# A nanobody against a nucleotidyltransferase family protein

The target, a nucleotidyltransferase family protein from Pseudomonadota: MRPSEALSLHRQEIREIVERHNARNPRVFGSVVHGDDTEDSDLDLLVDPIDGKTSLISLVRIKRDLEVVLGVRTDVLTPMSLHERYRQDVLQEAAPV

The starting nanobody, numbered sequentially along its chain: EVQLVESGGGLVQPGGSLRLSCAASGFTISDVISIGWVRRAPGKGEELVARLYPKIDLTSYADSVKGRFTISADISKNTAYLQMNSLRVEDTAVYYCARGLRGGYRGRFGFDYWGQGTLVTVSS

A model of the two together, with the target as the first chain:
């Protein structure tokens, strides 16, 4: 299954999993947004941290639960974890879940 | 041999409640990626009304039933349930229990096995 297909089927679950693990504002970027994702593509997810609550463990838990539900590999990132050369372009292109 | 056997359907007045059961055999409910309820009203397509992901204890609902329906499972009885409250005439449908053994399956709603359904009729 392509990440774009998995996204369209499971938007509600993605939002709930992100909230359950103390993050907010889930967005997608990369091949899904560009319309060129394949069955070998990862789902690239961007979340915002919640001050004092979001940790590296939070992101790992989001990734694990999403991979169970979606059946596709998922990368979970924050704006500060993006390479600074591309950060603004990714933030500009990112689309809400 | 895998089986999903639905029960608990019937005739009920608007505002009433019913509880549907889905007895599973040939597999353990806690081993599936998801189990859910799909309904089909006369002359309409299928609507996924509720889904449970047993491995991560996550539920999801269609907007049309949110707040009124609750999906659950009793692992010791290997049975899933749909509690339907505040029933409306538009909830009239055949209700199917279905399971998805794996994530990423392309079958309808990601389900690879379906029961035969139980009829729910809501009428005054």
């Amino acid at each position: 299954m392509r990440p774009s297909e998995a996204l369209s089927l499971h938007r509600q679950e993605i939002r709930e999993i992100v909230e359950r693990h103390n993050a907010r504002n889930p967005r997608v970027f990369g091949s899904v947004v560009h319309g060129d994702d394949t069955e070998d593509s990862d789902l690239d997810l961007l979340v915002d941290p919640i001050d004092g609550k979001t940790s590296l463990i939070s992101l790992v838990r989001i990734k694990r639960d999403l991979e169970v539900v979606l059946g596709v590999r998922t990368d979970v990132l924050t704006p500060m974890s993006l390479h600074e050369r591309y950060r603004q372009d990714v933030l500009q292109e990112a689309a809400p879940v | 041999e895998v089986q999903l056997v639905e029960s608990g359907g019937g005739l009920v007045q608007p505002g009433g409640s019913l509880r549907l059961s889905c007895a599973a055999s040939g597999f353990t409910i806690s081993d599936v990626i998801s189990i859910g309820w799909v309904r089909r009203a006369p002359g309409k397509g299928e609507e996924l009304v509720a889904r449970l992901y047993p491995k991560i204890d996550l539920t999801s609902y269609a907007d049309s039933v949110k707040g009124r329906f609750t999906i659950s499972a009793d692992i010791s009885k290997n049975t899933a349930y749909l509690q339907m409250n505040s029933l409306r005439v538009e909830d009239t449908a055949v209700y199917y229990c279905a399971r998805g053994l794996r994530g990423g399956y392309r079958g309808r709603f990601g389900f690879d096995y379906w029961g035969q359904g139980t009829l729910v009729t809501v009428s005054s």

All structures and binding effects described here were computed, not measured.

## CDR3 and the neighboring loops

The first candidate carried G103S/Y105H in the binder's CDR3, where G103 had grazed target V68 and G71, and Y105 had grazed target M1. The predicted outcome was an improvement, and both edits were carried forward. S103 formed a hydrogen bond to the backbone of target V68, while H105 stayed marginal to M1. The serine's new bond was the likelier contributor, though the edits were not separated.

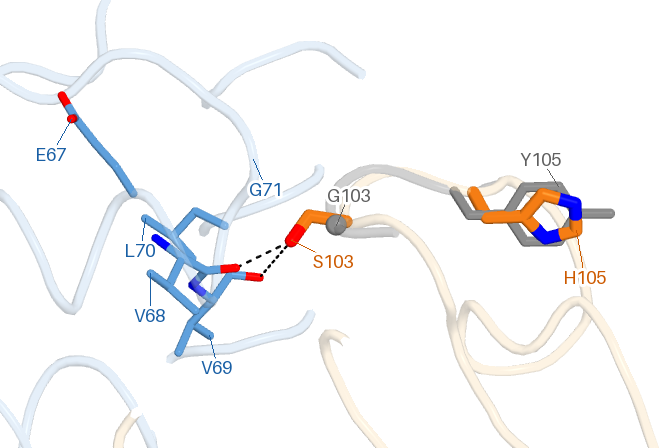
G103S/Y105H beside target E67 to G71, with old side chains gray, new ones orange and target residues blue. The close-ups each come from a single predicted structure, whose polar contacts are dashed; the description keeps to bonds found in a majority of the models.

I33L/L58I changed a CDR1 residue that brushed target V68 and a CDR2 residue that rested against target E13, I17 and R20. The computed effect on binding was strongly negative, and the nanobody could not be placed reliably. Isoleucine branches nearer the backbone than leucine, so shape may have mattered even in these conservative swaps.

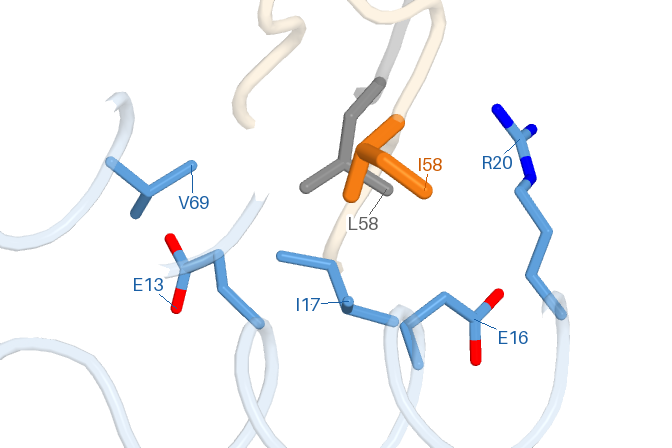
L58I beside target E13, E16, I17 and R20.

R51F/I56L/L58Y/G104H altered L58 along with I56, which lay against target D65 and V68 and hydrogen-bonded through its backbone to target R20. Binder R51 had only skimmed target E13, as G104 had target M1 and L70. The set appeared to hurt predicted binding badly, leaving no dependable structure in which to trace the cause.

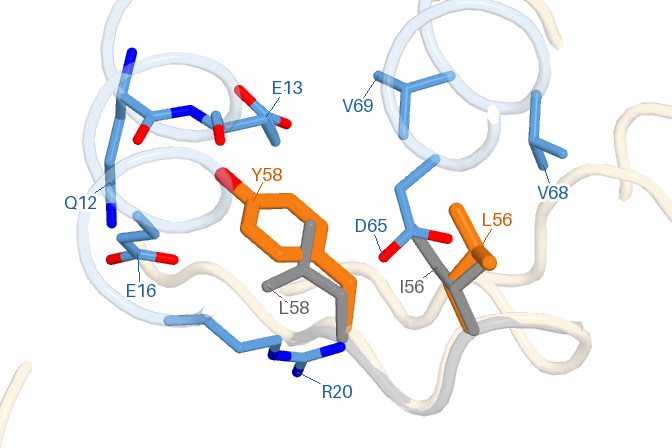
L58Y and I56L overlaid on the earlier design's pose, near target E13, R20, D65 and V68.

R102P/H105R replaced an arginine with no lasting target contact and the histidine at the fringe of target M1. With these edits, modelled binding became looser. Neither new residue held on to the target, although binder L58 gained contact with target E16. The contacts did not explain the loss.

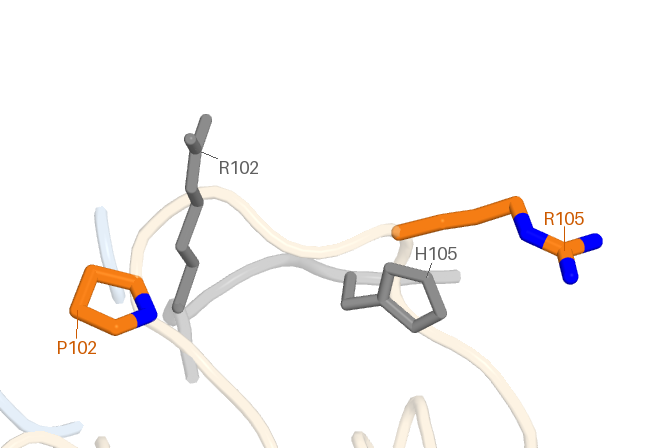
R102P/H105R, with no target residue close enough to be drawn.

L58Y/S103E/G104K/H105Y changed the leucine over target I17, the serine bonded to target V68 and the following pair near target M1. Binding was expected to fall far below that of the best design so far, and no credible complex emerged. L58Y had now appeared in two large losses, but always with other edits.

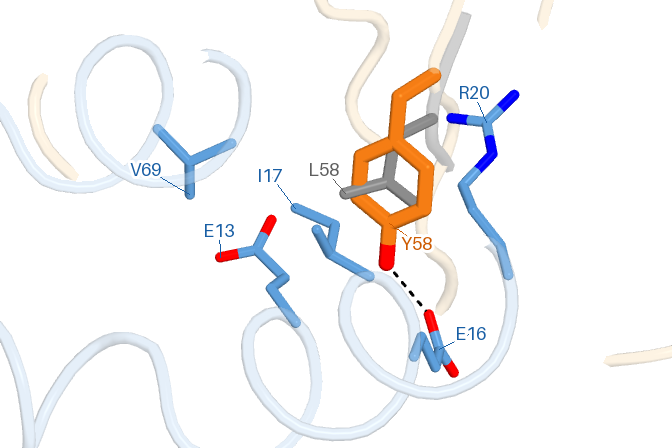
L58Y beside target E13, E16, I17 and R20.

## CDR2 against the target helices

Y53L/K55W replaced a tyrosine that hydrogen-bonded to target H10 and E13 and lay against E13 and V69, along with a lysine that just reached target V68. The computed verdict was a severely impaired binder with no settled placement. Leucine offers neither a ring nor a hydroxyl, a plausible cost, though the bulky tryptophan could also have interfered.

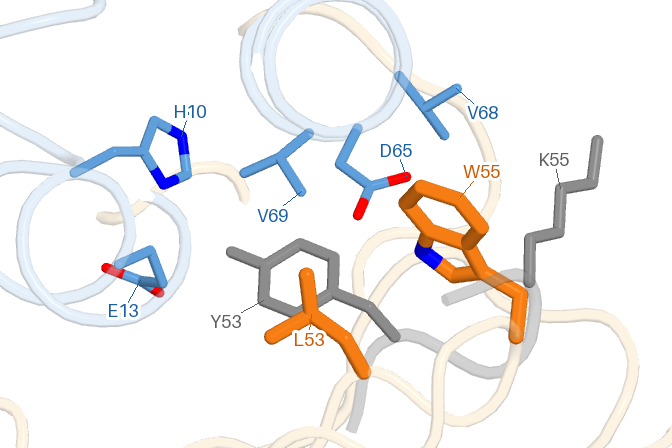
Y53L/K55W beside target H10, E13, V68 and V69.

Y53T/G104W changed the same tyrosine and the glycine at the edge of target M1 and L70. The outcome for predicted engagement was a loss. T53 only brushed target V69, and W104 only M1. Elsewhere, binder R51 settled against target E13 and binder K66 formed a salt bridge with target E16. Threonine was probably too short to reach the tyrosine's hydrogen-bond partners.

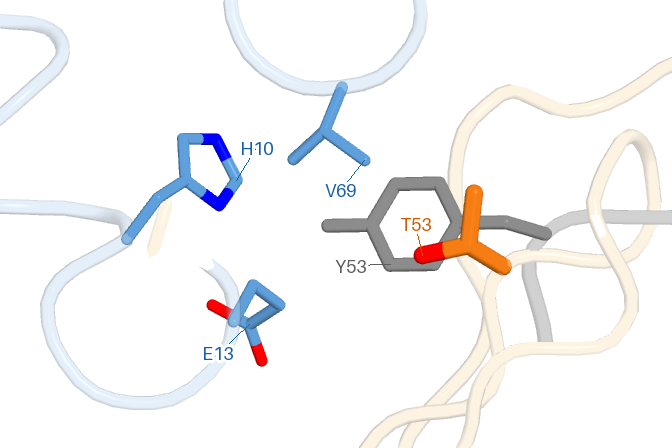
Y53T beside target H10, E13 and V69.

I56Y/G104E changed that glycine together with the isoleucine lying on target D65 and V68. The modelled effect was sharply negative, and the binding geometry was uncertain. A ring may have been too large for position 56, or the added negative charge may have suited this acidic surface poorly.

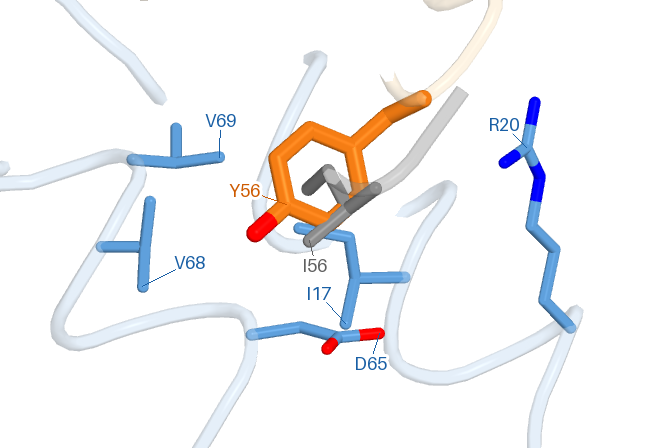
I56Y beside target R20, D65, V68 and V69.

L58K/S103G removed the leucine against target E13, I17 and R20 and the serine bonded to target V68. The pair seemed to do great harm to predicted binding and gave no trustworthy arrangement. Lysine would have brought a positive charge close to the target's nonpolar I17 and positive R20, a likely mismatch.

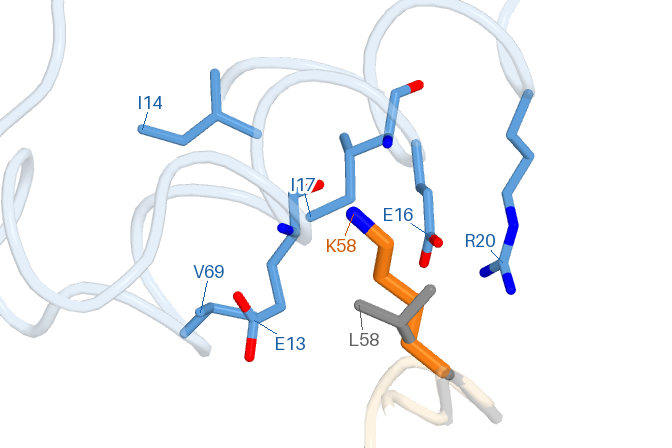
L58K overlaid on the earlier design's pose, near target E13, E16, I17 and R20.

Y53K/I56Y changed the binder residues that met target H10, E13 and V69 on one side and D65 and V68 on the other. Introducing them made computed binding much looser, with no clear docking position. Lysine could in principle pair with target E13, but any such attraction was apparently insufficient.

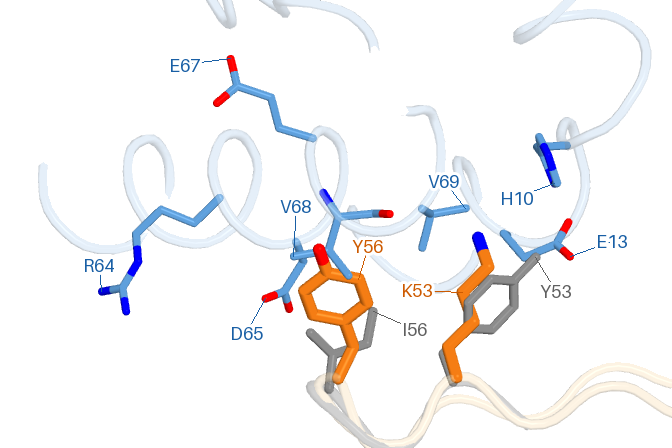
Y53K/I56Y overlaid on the earlier design's pose, near target H10, E13, D65 and V68.

I33F/I56K replaced two isoleucines beside target V68, the first in glancing contact and the second in close contact. Binding was expected to drop steeply relative to the best design so far. No reliable complex was obtained, so nothing showed that K56 could exploit nearby target D65. Losing nonpolar cover over V68 was one possible cause.

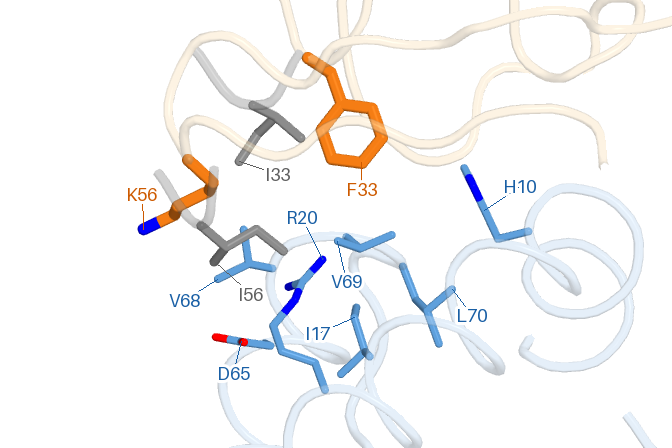
I33F/I56K beside target D65, V68 and V69.

L58F/H105R changed the leucine on target E13, I17 and R20 and the histidine bordering target M1. The prediction was an improved binder, which became the best design so far. F58 kept the leucine's contacts and extended to target E16, while R105 merely grazed M1. Binder K66 gained a salt bridge to E16, and binder Y53 lost its hydrogen bond to target H10.

The phenyl ring probably gave broader cover to I17 and the aliphatic stems of the charged target residues around it. Position 58 was thus the likelier source of the gain, although L58F was not tested alone.

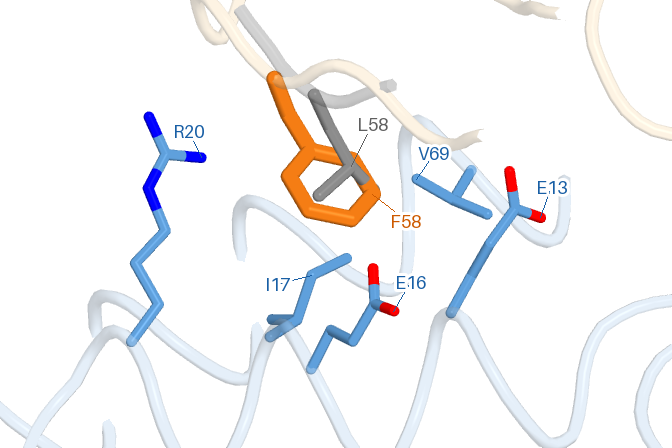
L58F beside target E13, E16, I17 and R20.

## CDR3 at the end of a target helix

S103L/R105I replaced the serine bonded to the backbone of target V68 and the arginine near target M1. The predicted outcome was weaker engagement. L103 lay against target V68 and G71 without the hydrogen bond, and I105 made no persistent contact. Backbone carbonyls at a helix end often lack partners, so nonpolar contact may have been a poor substitute for a donor.

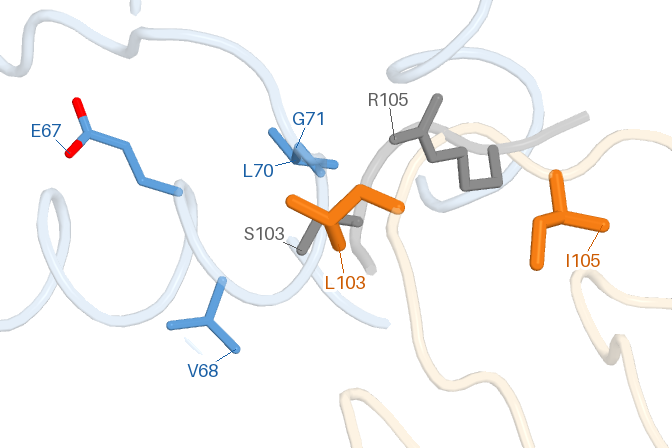
S103L/R105I beside target E67, V68, L70 and G71.

Y53L/S103R changed the side chains that hydrogen-bonded to target E13 and V68, respectively. The effect on computed binding was heavily negative, and the nanobody's position was unresolved. Disturbing polar anchors in both loops at once may have been responsible.

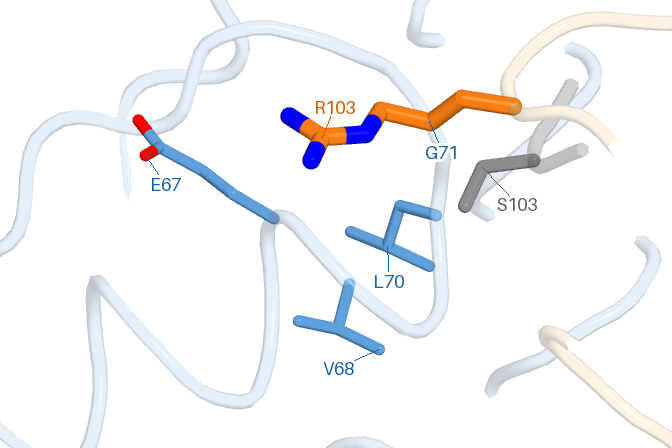
S103R beside target E67, V68, L70 and G71.

L101G/R102P/S103G/R105Y reworked CDR3. Binder L101 and R102 had no stable target contacts, S103 held the bond to target V68, and R105 skirted target M1. The set appeared to help predicted binding, and all four edits were carried forward.

Binder residues 101 to 103 made no sustained contact, but Y105 now hydrogen-bonded to the V68 backbone and rested on target L70 and G71. The same tyrosine had only grazed M1 in the starting design. Flexible glycine followed by constrained proline had probably reshaped the loop, delivering the ring to the helix end.

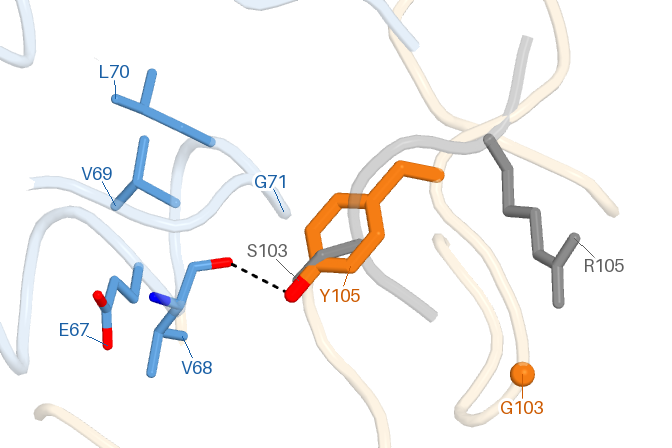
R105Y and S103G beside target E67 to G71.

## Side chains and backbone in CDR2 and CDR3

Y53S/I56W shrank the residue on target E13 and V69 and enlarged the one on target D65 and V68. The modelled verdict was a much poorer binder, without a convincing orientation. Serine probably lacked the necessary reach, and tryptophan may have crowded the helix.

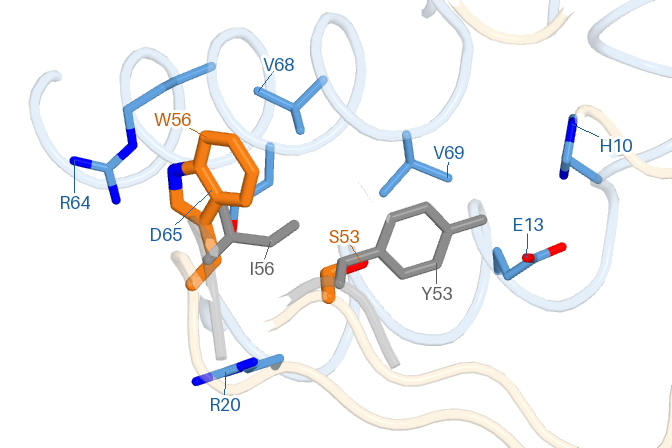
Y53S/I56W beside target E13, D65, V68 and V69.

D57P/F58I replaced an aspartate whose backbone hydrogen-bonded to target R20 and the ring spanning target E13, E16, I17 and R20. The predicted outcome was a large loss, and new contacts could not be assigned. Proline may have distorted the backbone facing R20, while isoleucine at 58 had already appeared in another large loss.

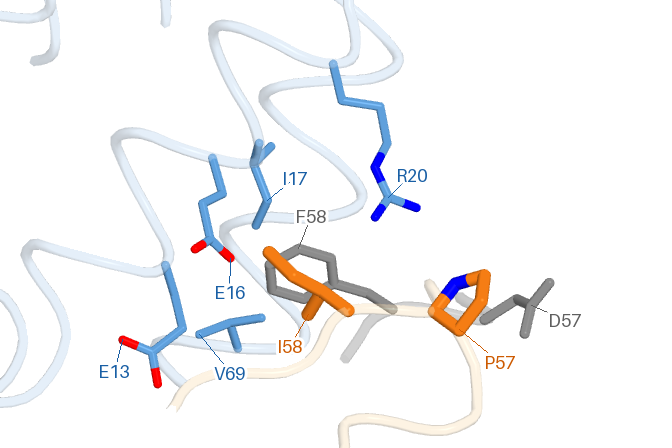
D57P/F58I beside target E13, E16, I17 and R20.

Y53R/D57G changed that aspartate and the tyrosine bonded to target E13. The computed effect was strongly negative, with no well-defined complex. As with lysine earlier, a positive charge at 53 brought no evident benefit, and glycine may also have loosened the loop.

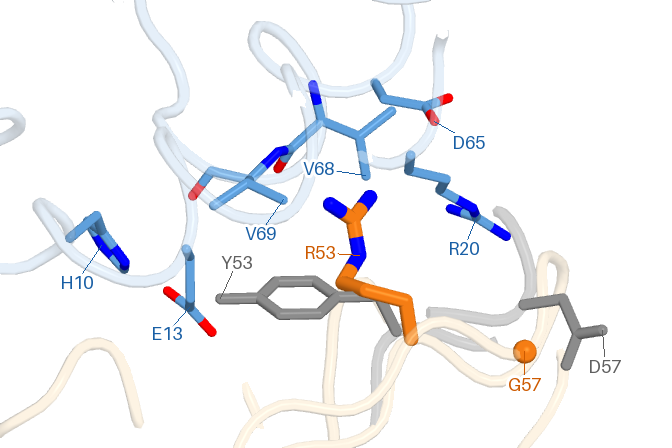
Y53R/D57G overlaid on the earlier design's pose, near target H10, E13, R20 and V69.

G101L/P102R restored the starting residues at two binder positions that had no enduring contact with the target. The reversal seemed to hurt predicted binding. Neither restored residue engaged the target, yet binder Y105 lost its bond to target V68 and its contacts with L70 and G71. Binder R106 gained contact with target M1 and a salt bridge to target E5, which did not compensate. This candidate isolated the glycine and proline as a pair, supporting the inference that they positioned Y105.

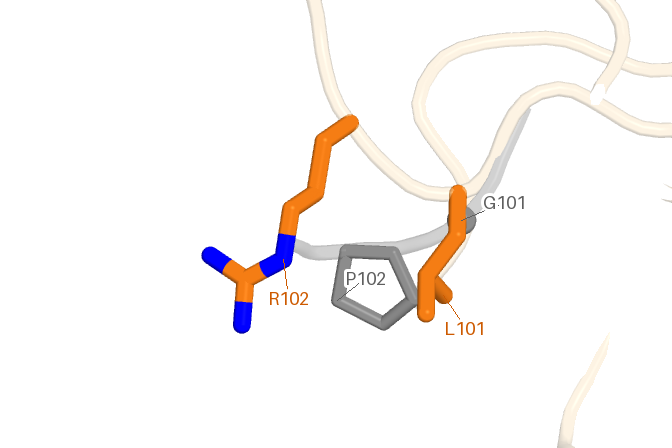
G101L/P102R, with no target residue close enough to be drawn.

## The interface as a whole

The best design overall came from the L101G/R102P/S103G/R105Y candidate: EVQLVESGGGLVQPGGSLRLSCAASGFTISDVISIGWVRRAPGKGEELVARLYPKIDFTSYADSVKGRFTISADISKNTAYLQMNSLRVEDTAVYYCARGGPGGYRGRFGFDYWGQGTLVTVSS

Its net changes from the start were L58F/L101G/R102P. It was predicted to bind far better than the starting nanobody, with moderate confidence in the modelled interface.

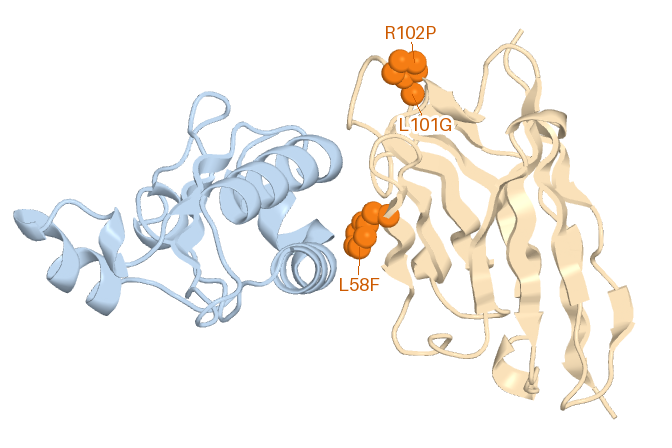
The final complex, with the target pale blue, the binder pale orange and side chains that differ from the start as orange spheres.

The predictions favored an interface carried mainly by CDR2. This meant tyrosine at 53 to bond with target E13 and cover V69, isoleucine at 56 against target D65 and V68, and phenylalanine at 58 across target E13, E16, I17 and R20. The backbone of binder residues 56 and 57 held target R20. Binder R51 and S60 added polar contacts to target E13, and binder K66 paired with target E16. In CDR3, the predictions favored a hydrogen-bond donor for the backbone of target V68, best supplied by Y105 with G101 and P102 earlier in the loop.

They disfavored every candidate that replaced binder I33, Y53, I56 or D57, or put isoleucine, lysine or tyrosine at 58, although those edits always came with others. They also disfavored undoing the glycine and proline pair, which mattered despite having no steady contact of its own with the target.